# Designing a minibinder against Bifidobacterium adolescentis CTP synthase

Target sequence (CTP synthase, possibly a single domain): MAMDIKDFQRIAKAVGMKPTDRDDMAEIASPDGEDAYVLRLGAVADGSEVDAVWLSLQRGLRREDGREWLTPRTGRVLRCRVWDAKEGWLEPVAGGDAVDRLHGLVDELHGWAEAERTVWIHARSVSRLLDGRVNDLMA

Starting binder, 92 residues: MTEEDKKTYKELQKRLNKIKKELKEVEDNLEKKPVDELLAKLIELGDQIRKLFVEIMDQIHEFAPLGKEAVDVDLSIYLTFEMAMERKKRLQ

Predicted starting complex, target first:
């Protein structure tokens, strides 16, 4: 099945992604910070014709001062090609319900990323408490 | 989880349990040993638990519950540190 950029945008919306300023990218992003994440659906296109669709999850510190993105704390970016023009829908979403399966995958990854972010926020809070008392001792 | 992942999980859990045991020893000796010795040990345990936490969270997402347990241990270390600091102030 052929896909154009408008088809991509329709699919991205159907799976819960928000549009960005780029017509080839949609995302779900956490608030900025050391524990930030971005889940993206992106199209590789030549003009309006889409060659491939990628789903990616990036976690880590996002810099607001115009510097480059820092890599995620775990050092890992999940990236999965979910569709291409030669084969159509790919594992893990291949099959008759591919858009629904993609939506489920997006929801699963989003929930996983938010849960992990929560653990990191708690860890930093506890670390600051102890560091503060150790600093008091050394003063 | 692969067999390698399961082995890693058990190894990280064993390290966590060792820190918990050493923390219990500090707690049991909170009024018995020199306070500065207890505080130094707690700082050491704090450094160990944070390194362990980072190693746990660098794994696949199935390790996250172990990471949460490590945060709970870090909190216990902090609370024990506060108790030792209160003892130190009483001795001044």
């Amino acid at each position: 099945m052929a896909m154009d950029i408008k088809d991509f945008q329709r699919i991205a919306k159907a799976v819960g992604m928000k549009p960005t300023d780029r017509d080839d990218m949609a995302e779900i992003a956490s608030p900025d910070g050391e524990d930030a994440y971005v889940l993206r659906l992106g199209a590789v296109a030549d003009g309006s014709e889409v060659d491939a669709v990628w789903l990616s999850l990036q976690r880590g510190l996002r810099r607001e001062d115009g510097r480059e993105w820092l890599t995620p704390r775990t050092g890992r970016v999940l990236r999965c090609r979910v569709w291409d023009a030669k084969e159509g829908w790919l594992e893990p979403v291949a099959g008759g319900d591919a858009v629904d399966r993609l939506h489920g995958l997006v929801d699963e990854l989003h929930g996983w990323a938010e849960a992990e972010r929560t653990v990191w926020i708690h860890a930093r809070s506890v670390s600051r408490l102890l560091d503060g008392r150790v600093n008091d001792l050394m003063a | 989880m692969t067999e390698e992942d399961k082995k890693t999980y058990k190894e990280l859990q064993k390290r966590l349990n060792k820190i918990k045991k050493e923390l219990k020893e500090v707690e049991d000796n909170l009024e018995k040993k020199p306070v500065d010795e207890l505080l130094a040990k707690l700082i050491e345990l704090g450094d160990q638990i944070r390194k362990l936490f980072v190693e746990i969270m660098d794994q696949i997402h199935e390790f996250a519950p172990l990471g949460k347990e490590a945060v709970d241990v870090d909190l216990s270390i902090y609370l024990t540190f506060e108790m030792a600091m209160e003892r130190k102030k009483r001795l001044q």

The site lay along a helical stretch of the target from W112 to M138, flanked by loop residues W69, L70, R73 and R76. It mixed hydrophobic side chains, such as V119, W120, V126 and L130, with charged ones, including E116, D131 and R133. The binder met it with helices 2 and 3. Every structure and binding verdict here came from computation, not experiment. Each round applied mutations to the parent sequence, meaning the best design up to that point, and was judged against it.

## The surface around target S127 and D131

Round 1 tried R50Y/D58E/L75F, which was predicted to diminish binding sharply. In the parent sequence, binder R50 on helix 2 hydrogen-bonded to target S127 and formed a salt bridge with D131. Binder D58 lay against target T74, and binder L75 against V126. Tyrosine could not have supplied the salt bridge, but the variant could not be placed reliably, so its contacts offered no explanation.

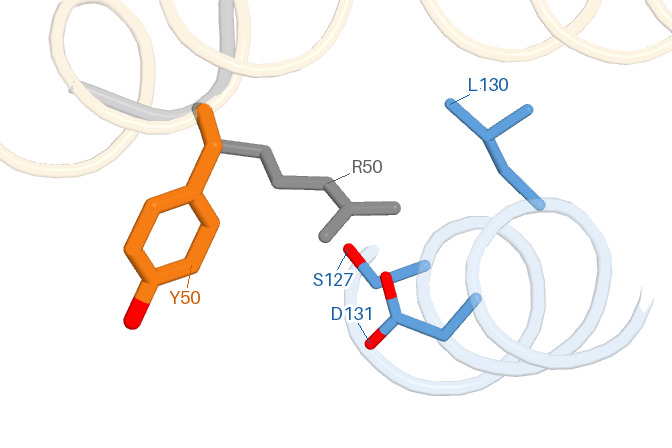
R50Y near target S127, L130 and D131, with the variant laid onto the earlier pose, the old side chain gray, the new one orange and target residues blue. Throughout, dashed lines are the polar contacts of just the one model drawn; the description keeps to bonds found in a majority of the models.

In round 2, I43Y/R50Y/H61Y was strongly disfavored by the calculation. Besides replacing the arginine, it changed binder I43, which had rested on target V134, and binder H61, which had packed against and hydrogen-bonded to target W112. Again no trustworthy complex emerged. R50Y was common to both rounds and therefore suspect, though it was never tested alone.

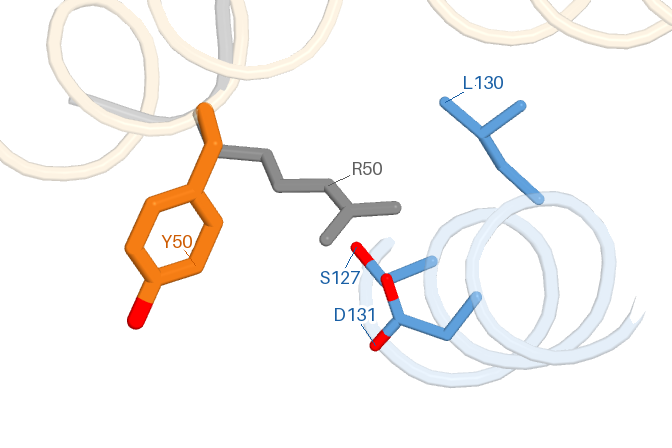
R50Y beside target S127, L130 and D131, with this variant superimposed on the earlier pose.

Round 3 introduced D58E/D74L and was predicted to boost binding greatly. On helix 3, binder D74 had pressed a carboxylate against the nonpolar target V126. Leucine kept that contact and reached S127 as well, plausibly avoiding the cost of burying a charge. Binder E58 only grazed target R73 and T74, making D74L the likelier contributor, although the two were not separated. Both mutations entered the parent sequence.

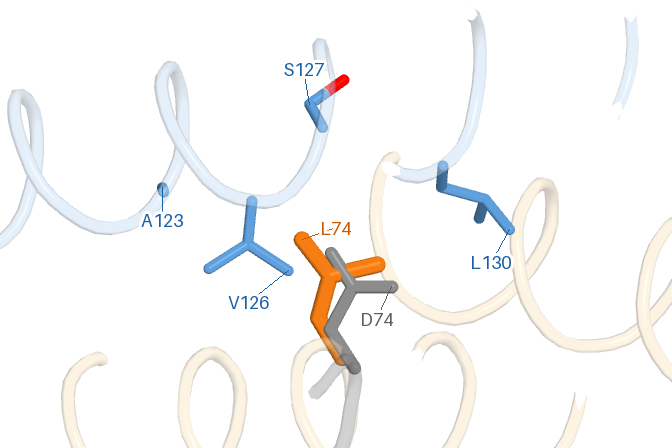
D74L among target A123, V126, S127 and L130.

## The face formed by target W112 to A123

Round 4, I60P/A64L/L75E, was favored by the calculation. Binder A64, near the start of helix 3, had hardly reached target E116, whereas leucine covered A115, E116 and V119. Binder K68 also settled against target V119. In the binder's loop, P60 retained the isoleucine's contact with target R76, while E75 still touched target V126. Better filling at position 64 was a reasonable explanation, but an unproven one. All three mutations were carried forward.

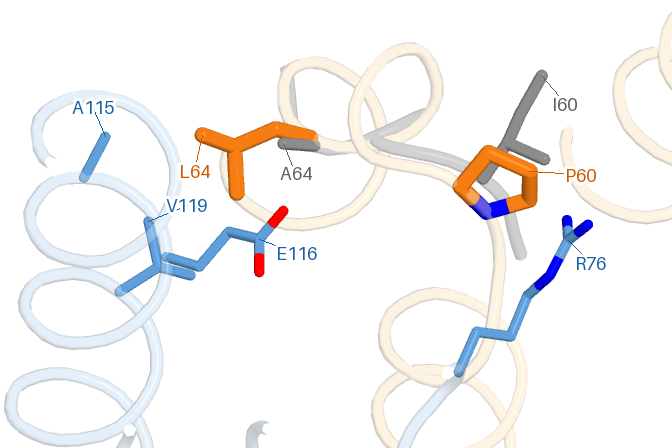
A64L and I60P with target R76, A115, E116 and V119.

The R50N/F53H pair of round 5 was predicted to diminish binding. Binder N50 still hydrogen-bonded to target S127 but gave up the D131 salt bridge and the packing that R50 now made on W69. Binder F53 had nestled among target L70, V119, W120 and A123; the smaller, more polar histidine touched only W120. Binder H61 also lost the hydrogen bond it made to target E116 in the parent sequence. Either mutation could have been responsible.

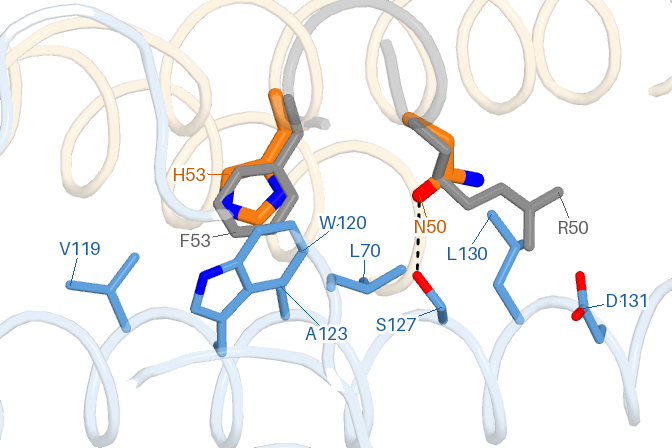
F53H and R50N facing target L70, V119, W120, A123, S127, L130 and D131.

The calculation disfavored L64D/E75R in round 6. Aspartate abandoned the leucine's packing and put a negative charge beside target E116. The contacts of binder H61 with E116 and binder K68 with V119 disappeared too. Since binder R75 still lay on target V126, repulsion and lost packing at position 64 seemed the more probable cause.

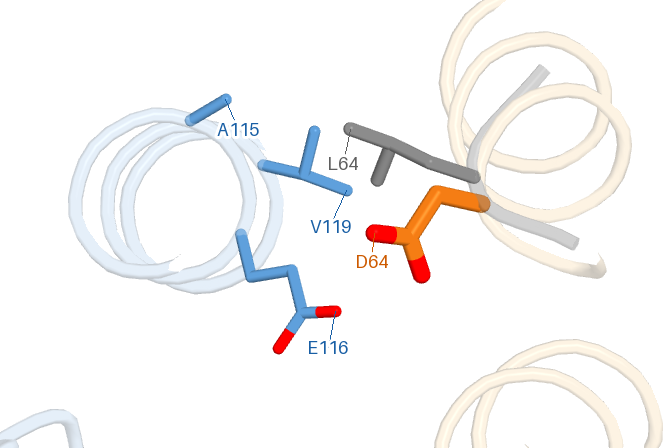
L64D next to target A115, E116 and V119.

Round 7 combined I49L/E58D/H61I, with a predicted drop in binding. Binder position 49 had no persistent target contact as either residue, and binder D58 actually gained a salt bridge to target R73. Binder I61 stayed on target W112 but lost both packing and hydrogen bonding with E116. That suggested the histidine's polar ring was worth more than the new salt bridge.

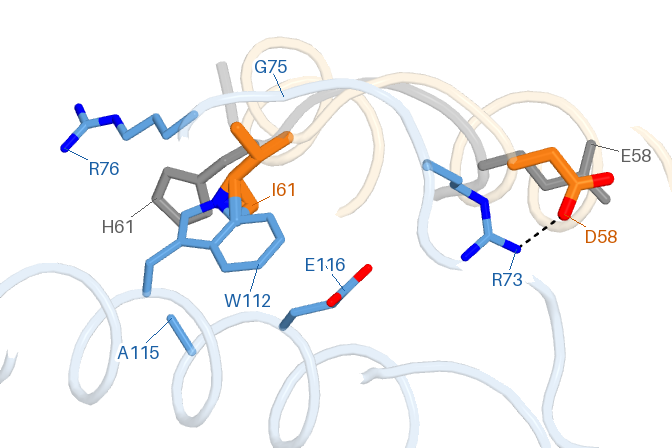
H61I and E58D with target R73, G75, R76, W112, A115 and E116.

## Along helix 3 and its connecting loop

In round 8, E75L/E82M left predicted binding essentially unchanged, and the parent sequence stayed. Binder L75 touched target V126 as the glutamate had. Binder M82 lost the salt bridge to target R133 but still packed against it, joined by binder Y78. The salt bridge appeared dispensable, perhaps because the arginine's long side chain also offered a packing surface.

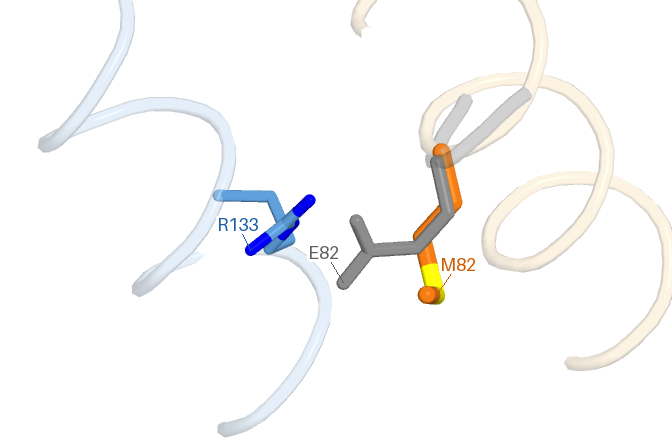
E82M beside target R133.

Round 9 brought M57P/P60M/L64V and a steep fall in predicted binding. Binder M57 had spanned target E116, V119 and W120, but proline merely brushed E116 and may also have distorted helix 2. Binder M60 lost the contact with target R76, the shorter V64 scarcely reached the target, and H61 let go of target E116. With neighboring contacts weakening together, no single mutation could be blamed.

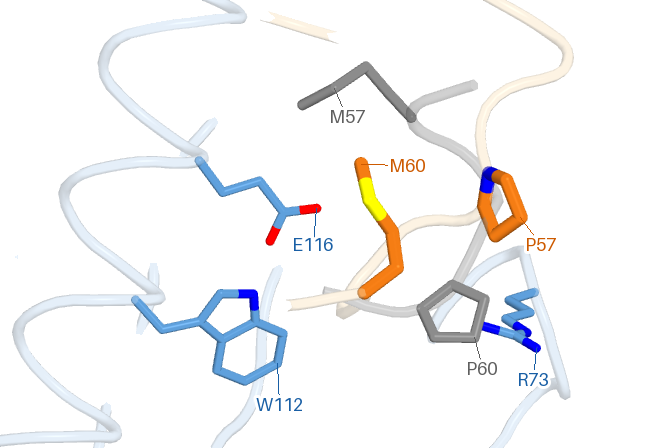
M57P and P60M near target R73, W112 and E116, with the old binder laid onto the new pose.

F53L/L64F/I77V, in round 10, was disfavored by the calculation. Binder L53 kept only target W120 from the phenylalanine's pocket, and nearby M57 slipped off target E116 and V119. Binder F64 touched the same residues as leucine, while position 77 remained at the fringe of target L130. As in round 5, the result was consistent with a need for a large hydrophobic ring at position 53.

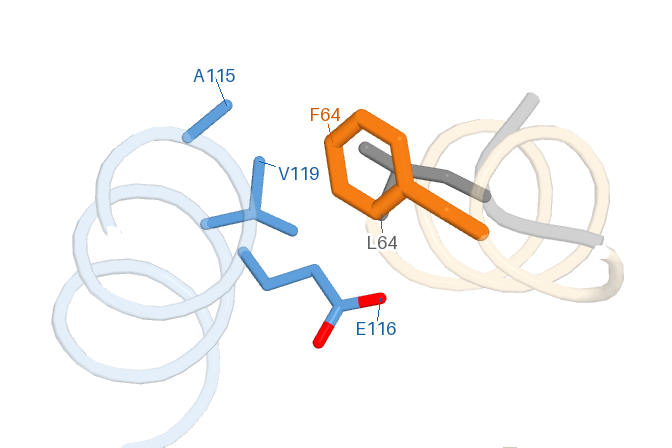
L64F against target A115, E116 and V119.

Round 11 tested P60G/V71Y/Y78W, which was predicted to diminish binding. Both enlarged side chains on helix 3 extended their reach to target V126, Y71 from H122 and A123, and W78 from L129 and L130. However, binder G60 no longer held target R76, H61 lost target E116, and L74 lost target S127. A more flexible loop or crowding by the rings might have outweighed the added contacts.

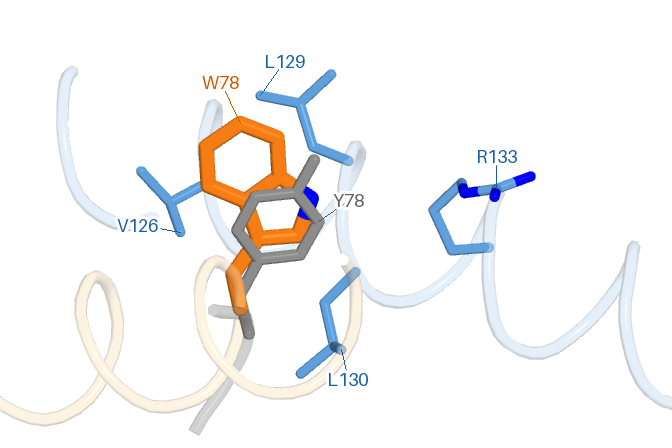
Y78W with target V126, L129, L130 and R133.

For R50I/M57K/L64F in round 12, the calculation predicted a large loss of binding. Binder I50 could neither pair with target D131 nor hydrogen-bond to S127. Binder K57 found a salt bridge with target D35 and stayed on W120, but left E116 and V119. Binder F64 again preserved the leucine's contacts, although K68 came off target V119. The new ion pair evidently did not make up for the combined losses.

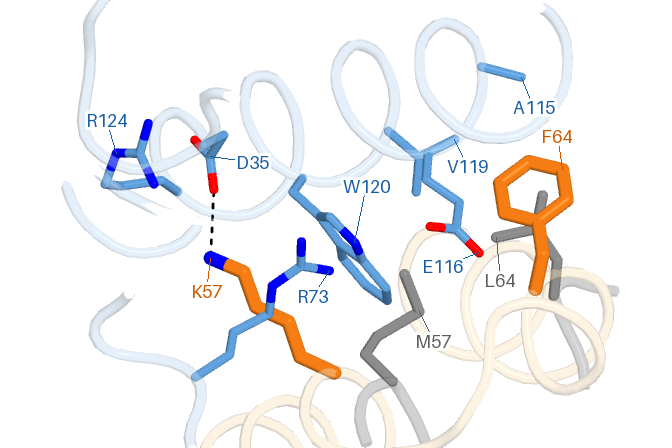
M57K and L64F with target D35, R73, A115, E116, V119, W120 and R124.

Round 13, H61F/L64W/K88H, was disfavored as well. Binder F61 packed more widely, adding target L57 and R59 to W112 and E116, but could not make the histidine's hydrogen bond. Binder W64 lost target V119 despite its size, and binder H88 barely reached target L137, on which the lysine had rested. Larger rings did not seem to substitute for a close fit.

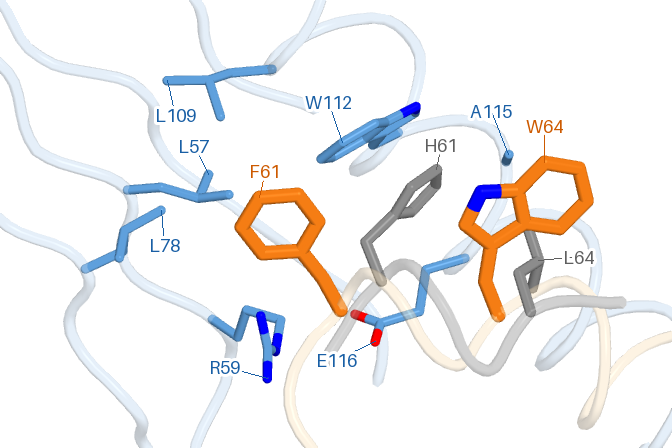
H61F and L64W among target L57, R59, L78, L109, W112, A115 and E116.

## Contacts around target V126, D131 and R133

Round 14 made Y78T/E82S, with little effect on predicted binding. Binder T78 retained target L129 and L130 and added packing and a backbone hydrogen bond with R133. Binder S82 replaced the salt bridge to R133 with a hydrogen bond, and binder E75 gained one to target H122. This region apparently accepted smaller polar residues, but the parent sequence was retained.

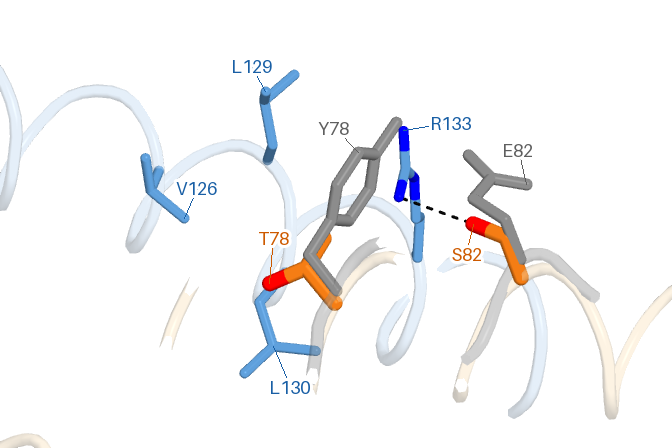
Y78T and E82S facing target V126, L129, L130 and R133.

In round 15, P60D/E75L/E82M was predicted to diminish binding. It differed from the neutral round 8 variant only by P60D, which tied the loss to that mutation. Binder L75 stayed on target V126, while M82 now only skimmed R133. Binder D60 made no lasting contact, even with the oppositely charged target R76, and both M57 and H61 lost target E116. Proline may have shaped the loop so that its neighbors met the target.

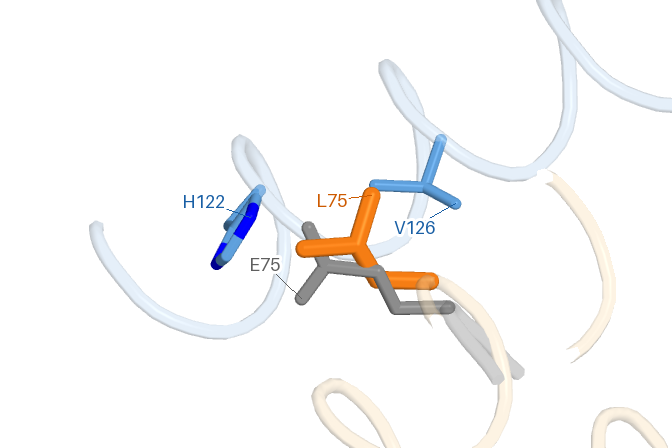
E75L near target H122 and V126.

Round 16, R50K/V71T/E75L, was neither favored nor disfavored by the calculation and was not adopted. Binder K50 preserved the salt bridge to target D131 while dropping the W69 and S127 contacts. Binder T71, similar in shape to valine, stayed on target H122 and A123, and L75 on V126. Set beside the tyrosine, asparagine and isoleucine variants, this suggested that positive charge was the key property at position 50.

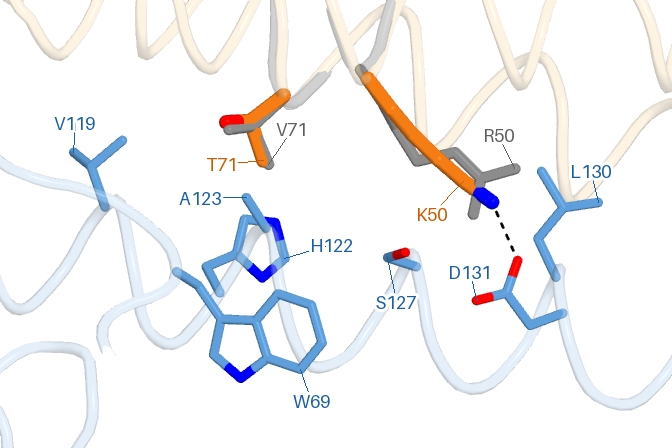
R50K and V71T with target W69, V119, H122, A123, S127, L130 and D131.

## What the target asks of a binder

The best design was the round 4 sequence, carrying D58E/I60P/A64L/D74L/L75E. Its interface was modelled with confidence, and it was predicted to bind far better than the starting binder.

Final sequence: MTEEDKKTYKELQKRLNKIKKELKEVEDNLEKKPVDELLAKLIELGDQIRKLFVEIMEQPHEFLPLGKEAVDVLESIYLTFEMAMERKKRLQ

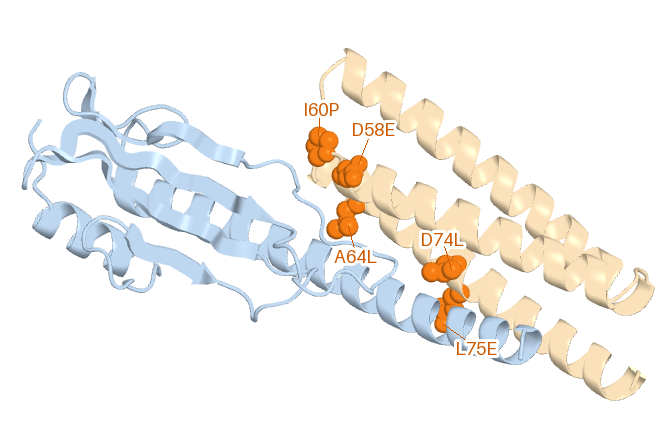
The final complex, with the target pale blue, the binder pale orange and side chains that differ from the start shown as orange spheres.

The predictions favored a hydrophobic center on the binder: F53 in the pocket of target L70, V119, W120 and A123, M57 across V119 and W120, L64 on A115, E116 and V119, and L74 on V126. Around it, they favored arginine or lysine at binder position 50 for target D131, H61 for target W112 and E116, and P60 in the loop beside target R76. Most of these preferences were inferred from combined mutations.

Binder positions 75, 78 and 82 tolerated some substitution, as did 71 with threonine. Binder L39, I43, F81 and M85 covered the target's hydrophobic end around V134 and L137, but were little tested or untested. The calculations argued against an uncharged residue at 50, an acid at 64 or 74, smaller side chains at 53, proline or lysine at 57, and replacing P60 or H61. Bulkier rings and new salt bridges brought no predicted gain when established contacts were lost alongside them.